# Mutating a minibinder against a SmpA / OmlA family protein

The target is a SmpA / OmlA family protein from *Cesiribacter andamanensis*.

Target sequence: MSMRLLPILMLLLTGCSAEQDIQAWGRQYRQQQDYQSLKQVVARFPAGADTAYLSRLLGDPINMGFDYHYLVDSTGPDGCPVGAVFHISPEGTIDHWWLDQICE

Starting binder sequence: DKALEEFKKFVKKAEKLYDKYKDILPEEFYKELQEYYKEGIKLYNESSDEKDKYKKLSKIMKKIKKVYDKMKEIIEQ

Computed backbone of the complex, before any changes:
């Protein structure tokens, strides 16, 4: 197999895997609500997505109005639930997101 | 900049609710809103990273939402 064919194949597989990965991780989160799947979704989340896309991907959120929260079954160092926060811009798009403890 | 504008708008929303019903709402709610506003401004000014600004202001906005929801409970009882 030529060296030039190997890099091209790797690029094609990477592109398809990235799209499949977020959908697969989202499905896993909807089923298991586990840290690993949520972490992977946060890491791969596309710029410019809206709340409808996010809800289809992760399911029903804890809706704060200004943020959507998604929890997992674990706690952080301060004893607060761990989860992801997705900030909702005034235009209805997700413009910032992060994984953290979500303290009351 | 956008994070601060959103924060200020949220504080104003809570202050408007207080002002509308101040005859039946404890003054302590307004004092809490003012303290959270000051804390939010301080945290915003101390952060140089845009993502960190959203993280910090999100935490204060949760506290303001709790005050807002308590006010609504009294108003709607």

Nothing here is measured: all structures and effects on binding are a model's predictions.

## M61N

What happens when M61, in the binder's third helix, becomes asparagine?

M61N is predicted to be very harmful, so the starting design stays. M61 rests against the target's F66, and the variant has no reliable binding position. A short, polar amide probably suits that aromatic ring poorly.

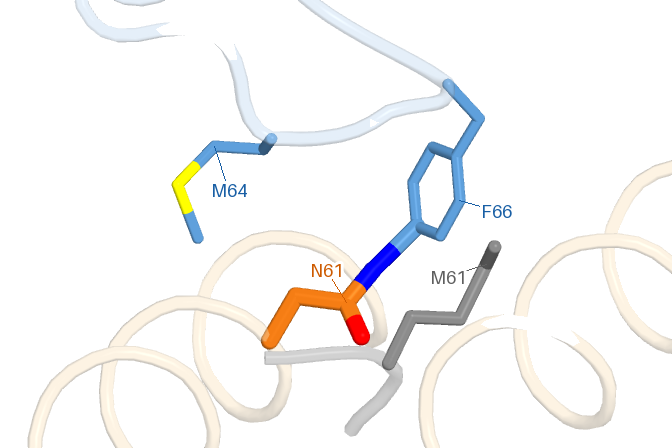
M61N near target M64 and F66, with the old side chain gray, the new one orange and target residues blue. In every panel, a dashed line is a polar contact in that particular model; the description keeps to bonds found in a majority of the models.

## K55Y

How does tyrosine fare in place of K55 on the same helix?

K55Y ranks far lower and is dropped. The lysine lies against target W98, while the variant cannot be placed with confidence. A flexible chain may fit beside the tryptophan where a rigid ring cannot.

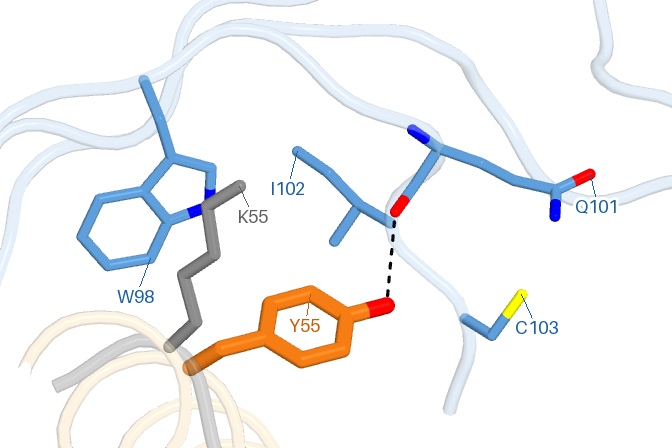
K55Y beside target W98, Q101, I102 and C103.

## K51W

What does tryptophan do at the binder's K51, also in helix 3?

K51W is predicted to diminish binding sharply and is set aside. K51 touches target W98 and hydrogen-bonds to the backbone of W97. No dependable complex emerges with tryptophan, perhaps because it is too bulky for the spot.

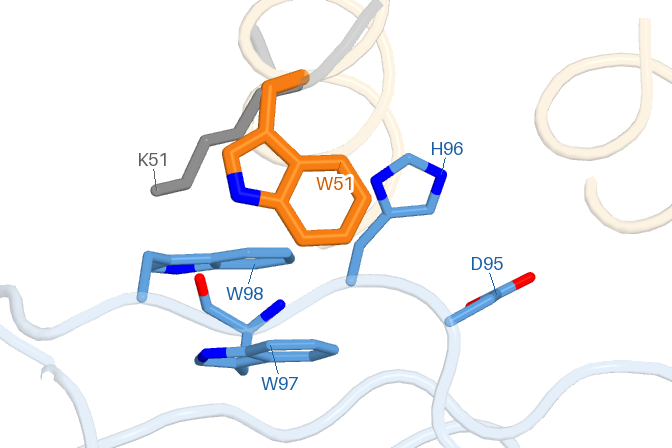
K51W with target D95, H96, W97 and W98.

## E50K

What follows from reversing the charge of the binder's neighboring E50?

E50K ranks much lower, so glutamate stays. E50 leans on target H96 and hydrogen-bonds to it, whereas the variant's placement is uncertain. Lysine cannot accept a hydrogen bond as glutamate does, which may be the reason.

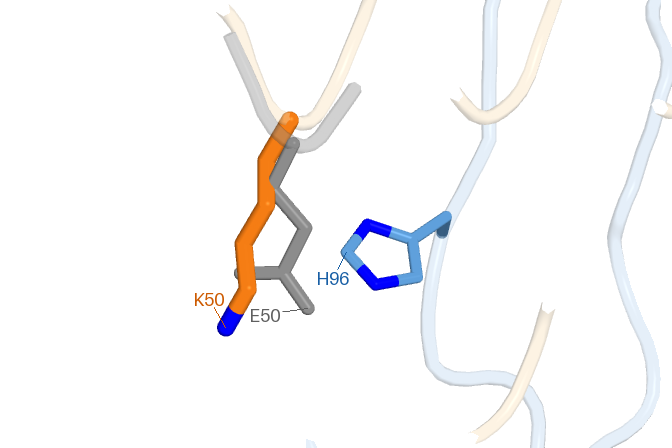
E50K next to target H96.

## E6S

How does the binder respond when E6, in its first helix, shrinks to serine?

E6S is predicted to be strongly harmful and is not kept. E6 hydrogen-bonds to target H87 and touches P90, though it sits near the like-charged D95. Serine removes that charge, yet the variant finds no convincing fit, suggesting that glutamate's contacts outweigh any repulsion.

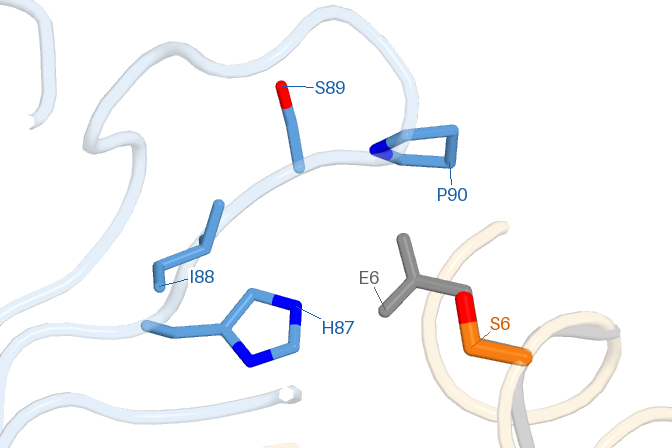
E6S near target H87, I88, S89 and P90.

## E6Q

And what about glutamine at the same position?

E6Q also ranks far below the starting design. Glutamine has glutamate's length and can hydrogen-bond, but no trustworthy complex results. The charged carboxylate itself may therefore matter beside target H87.

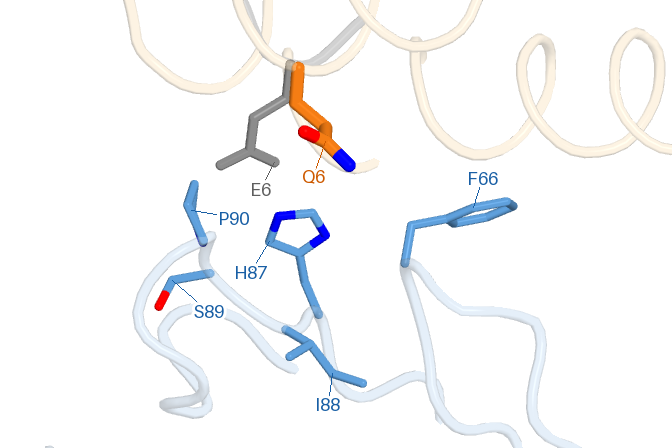
E6Q with target F66, H87 and P90.

## F10I and Y54F

What comes of pairing F10I in helix 1 with Y54F in helix 3?

The pair is predicted to diminish binding greatly, and neither is retained. Binder F10 meets target F66, while binder Y54 nestles against target H87, H96 and W98. The variant has no clear docking position. Losing the ring at 10, the hydroxyl at 54, or both could be responsible.

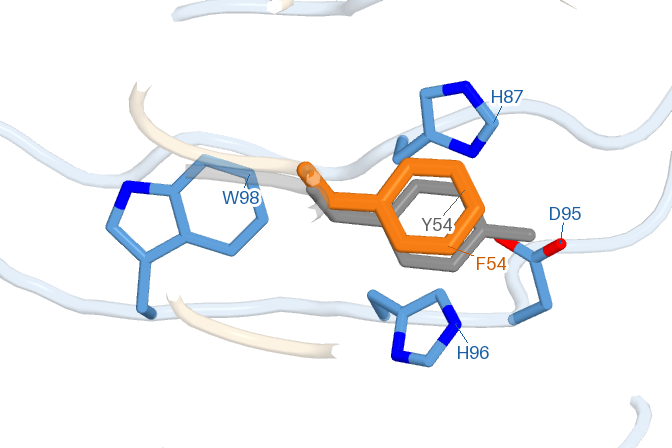
Y54F among target H87, D95, H96 and W98.

## Y54E

What is the effect of changing only the binder's Y54, to glutamate?

Y54E ranks far lower and is discarded. Tyrosine's broad ring against target H87, H96 and W98 is gone, and the model cannot settle on a complex. A carboxylate is probably costly to bury among these rings.

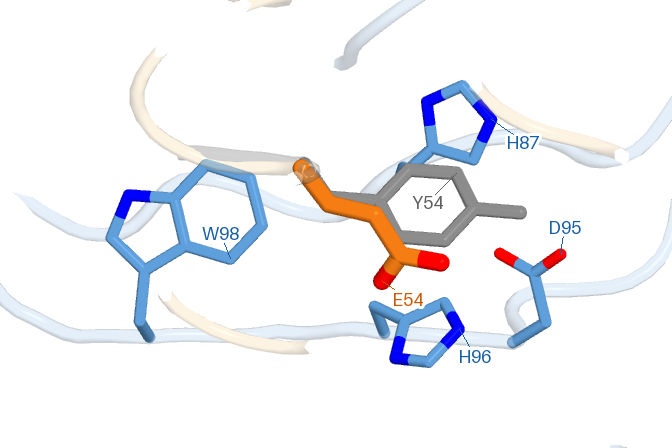
Y54E near target H87, D95, H96 and W98.

## Y54L

How does a hydrophobic side chain, leucine, do there?

Y54L is predicted to be very harmful too, leaving tyrosine in place. The variant lacks a reliable fit, so hydrophobicity alone seems insufficient. The target's histidines and W98 may need tyrosine's flat shape, reach or hydroxyl.

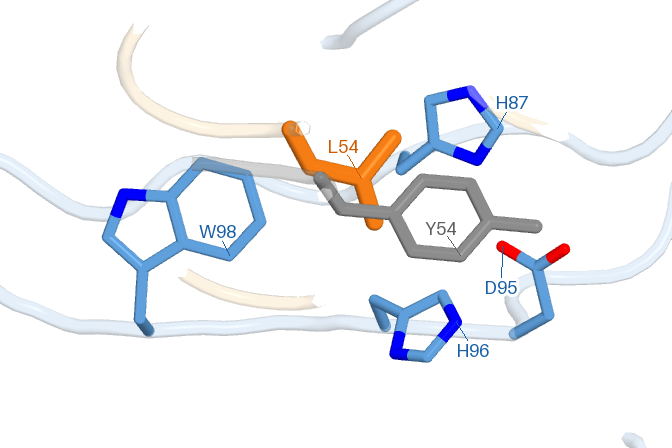
Y54L beside target H87, D95, H96 and W98.

## K62L

What happens when leucine replaces the binder's K62 in helix 3?

K62L falls far down the ranking and is dropped. K62 lies along target M64 and hydrogen-bonds to the backbone of C103. Leucine's side chain cannot donate that bond, which may explain why no credible complex is predicted.

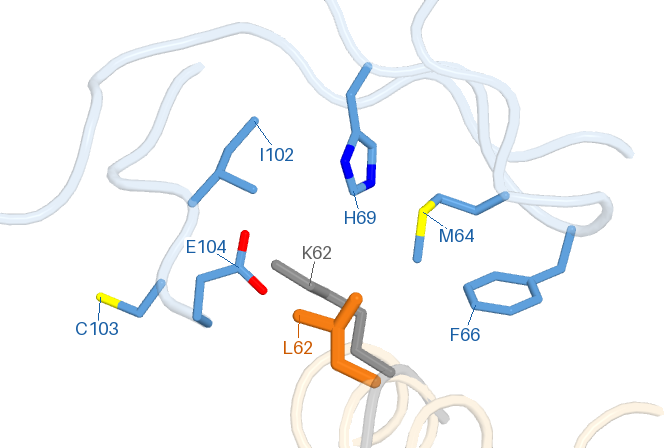
K62L with target M64, F66, I102 and C103.

## Y54N

Where does a variant with asparagine for the binder's Y54 rank?

Y54N ranks far below the starting design, which remains the best design so far. The variant's position on the target is unresolved. A small amide probably cannot cover target H87, H96 and W98 as tyrosine does.

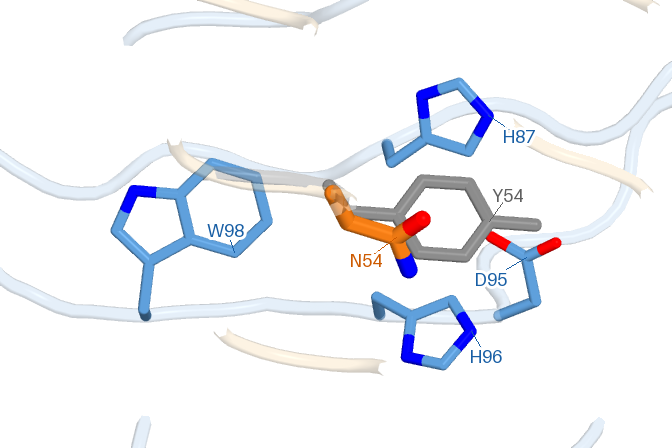
Y54N among target H87, D95, H96 and W98.

## Y18F

What does removing the hydroxyl from Y18, in the binder's first helix, do?

Y18F is predicted to be helpful, and this variant becomes the best design so far. Neither residue keeps consistent contact with the target, so contacts do not explain the gain. An effect on the binder's own packing is possible.

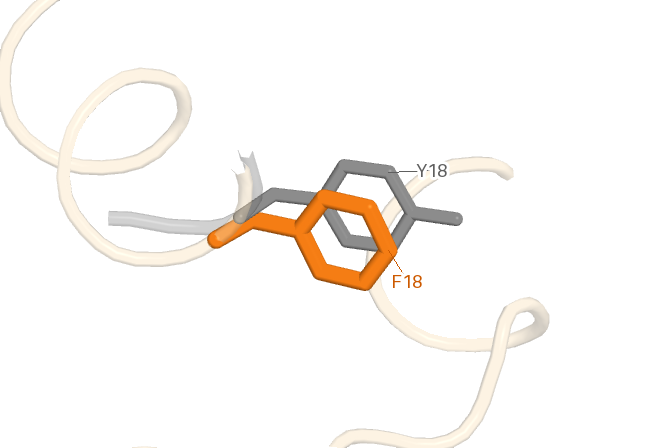
Y18F, with no target residue close enough to be drawn.

## Y54D

With F18 in place, how does aspartate fare at binder position 54?

Y54D is predicted to diminish binding severely and is not adopted. Tyrosine's contacts with target H87, H96 and W98 give way to an uncertain placement. Aspartate likely combines the drawbacks of small size and buried charge.

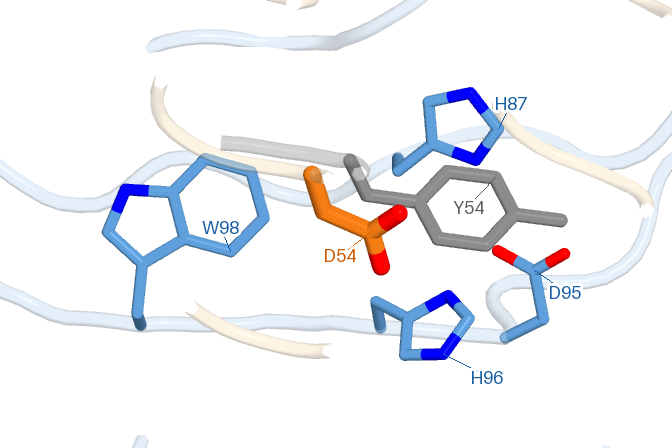
Y54D near target H87, D95, H96 and W98.

## E50L and S58P

What results from making E50L and S58P together in helix 3?

This variant ranks much lower, and both mutations are discarded. In the best design so far, E50 only grazes target H96, while S58 hydrogen-bonds to target D67 and touches W98. The variant yields no dependable complex. Proline lacks serine's hydroxyl and can kink a helix, but its effect cannot be separated from leucine's.

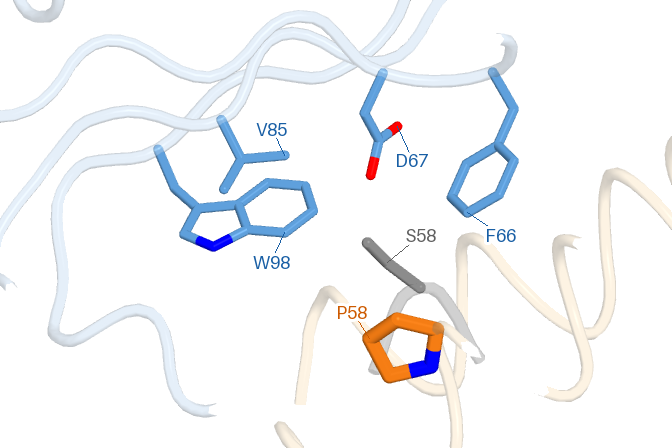
S58P with target F66, D67, V85 and W98.

## K62R

How does arginine compare with lysine at binder position 62?

K62R is predicted to boost binding and joins Y18F in the best design so far. Arginine preserves the contact with target M64 and the hydrogen bond to the C103 backbone, and also reaches F66, H69 and I102. Unlike leucine, it remains a hydrogen-bond donor, and its broad, flat tip probably adds useful packing.

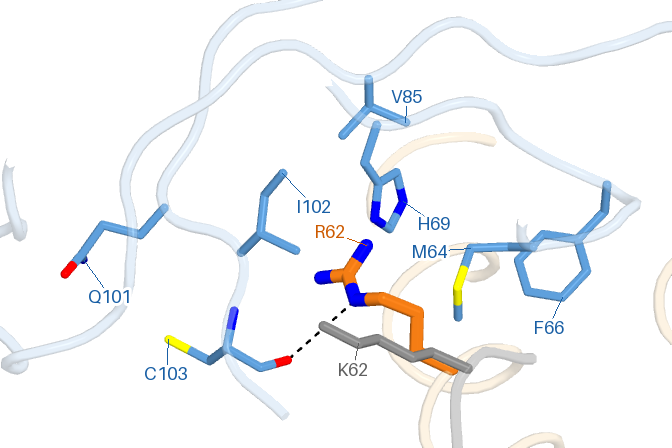
K62R among target M64, F66, H69, I102 and C103.

## E6T

What does threonine do in place of the binder's E6?

E6T ranks lower, so glutamate is retained. Glutamate's hydrogen bond to target H87 and contact with P90 are exchanged for packing against H87 and a hydrogen bond to the I88 backbone. Binder E5 now touches target P90, and binder Y54 meets and hydrogen-bonds to target D95. These additions apparently do not make up for the carboxylate's bond to H87.

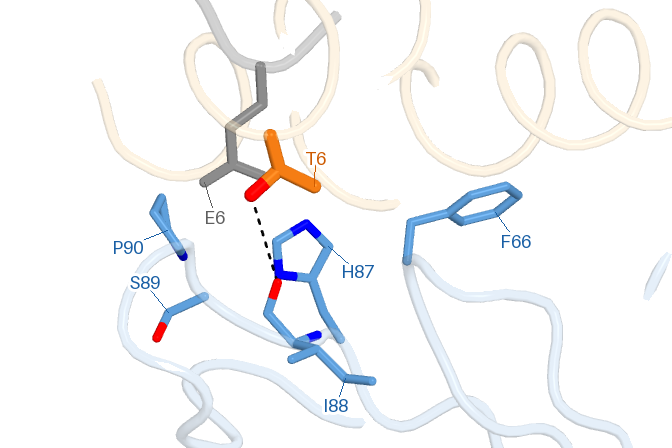
E6T beside target H87, I88, S89 and P90.

## K51L and R62K

What happens in helix 3 when K51 becomes leucine and R62 returns to lysine?

The variant ranks higher and becomes the best design so far. L51 gives up lysine's hydrogen bond to the target's W97 backbone, but stays against W98 and also meets H96. K62 retains the links to target M64 and C103 while losing arginine's extra contacts.

Only K51L separates this design from the lower-ranked one carrying Y18F alone, so leucine is predicted to be helpful. It may fit against the target's rings where tryptophan is too large. Whether R62K contributes is unknown, since L51 is not paired with R62.

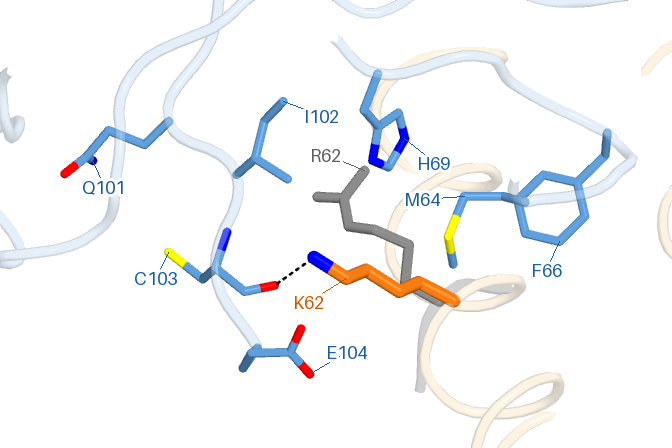
R62K near target M64, F66, H69, I102 and C103.

## Y54S and M61Q

How do two polar replacements in helix 3, Y54S and M61Q, fare together?

They are predicted to be highly harmful and are not kept. Y54 covers target H87, H96 and W98, and M61 touches target F66; without them, the binder has no secure placement. Earlier single mutations suggest that either loss could matter.

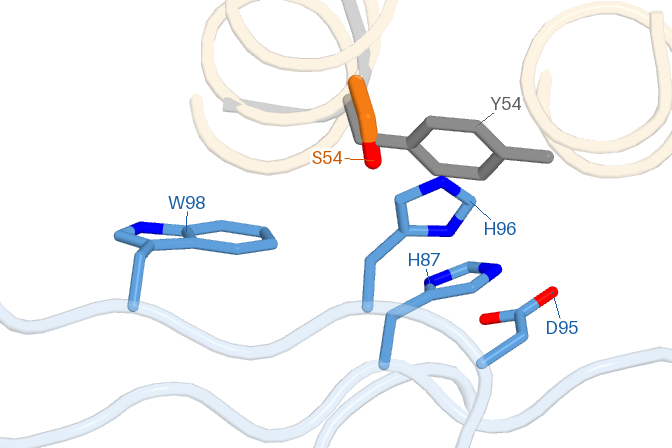
Y54S with target H87, D95, H96 and W98.

## K65Y

What is the effect of tyrosine at the binder's K65, further along helix 3?

K65Y ranks far lower and is rejected. Lysine spans target M64 and F66, whereas tyrosine touches only M64. The salt bridge from binder K59 to target D100 also disappears, as does the hydrogen bond from binder K62 to the target's C103 backbone. The ring may shift how the helix sits.

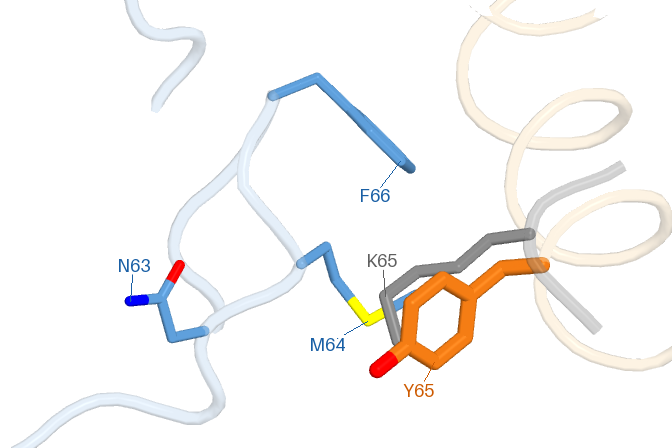
K65Y beside target N63, M64 and F66.

## The design with Y18F and K51L

The best design overall carries Y18F and K51L. It ranks far higher than the start, and its interface is predicted with confidence.

Final binder sequence: DKALEEFKKFVKKAEKLFDKYKDILPEEFYKELQEYYKEGIKLYNESSDELDKYKKLSKIMKKIKKVYDKMKEIIEQ

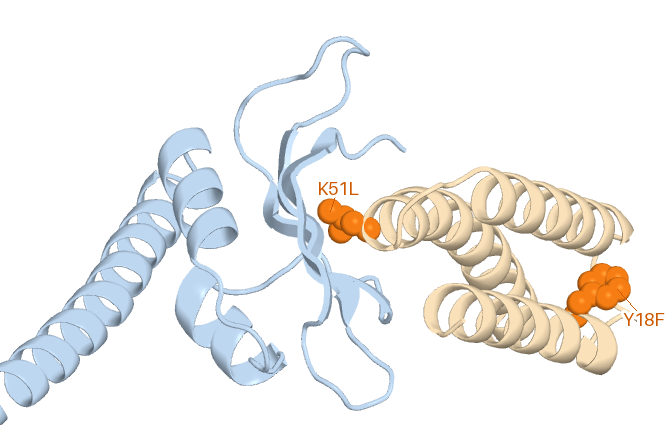
The final complex, with the target pale blue, the binder pale orange and the side chains changed by Y18F and K51L as orange spheres.

## What this target wants from a binder

The predictions favor a binder that lays helix 3 against the target's strands and nearby loops, supported by helix 1. Around target H87, H96 and W98, they favor tyrosine at binder position 54, a moderately sized hydrophobic leucine at 51 and a flexible lysine at 55. Target F66 is covered by binder F10, M61 and K65. Away from the interface, phenylalanine is preferred to tyrosine at 18.

Among polar positions, the predictions favor binder glutamates at 6 and 50, facing target H87 and H96, and a long hydrogen-bond donor, lysine or arginine, at 62 for the target's C103 backbone. Binder S58 hydrogen-bonds to target D67, and binder K59 and K66 form salt bridges with target D100 and E104, though none of these is mutated alone.

The predictions argue against smaller, nonaromatic residues at 54, asparagine at 61, leucine at 62, bulky rings at 51, 55 or 65, and removing the charge at 6 or reversing it at 50.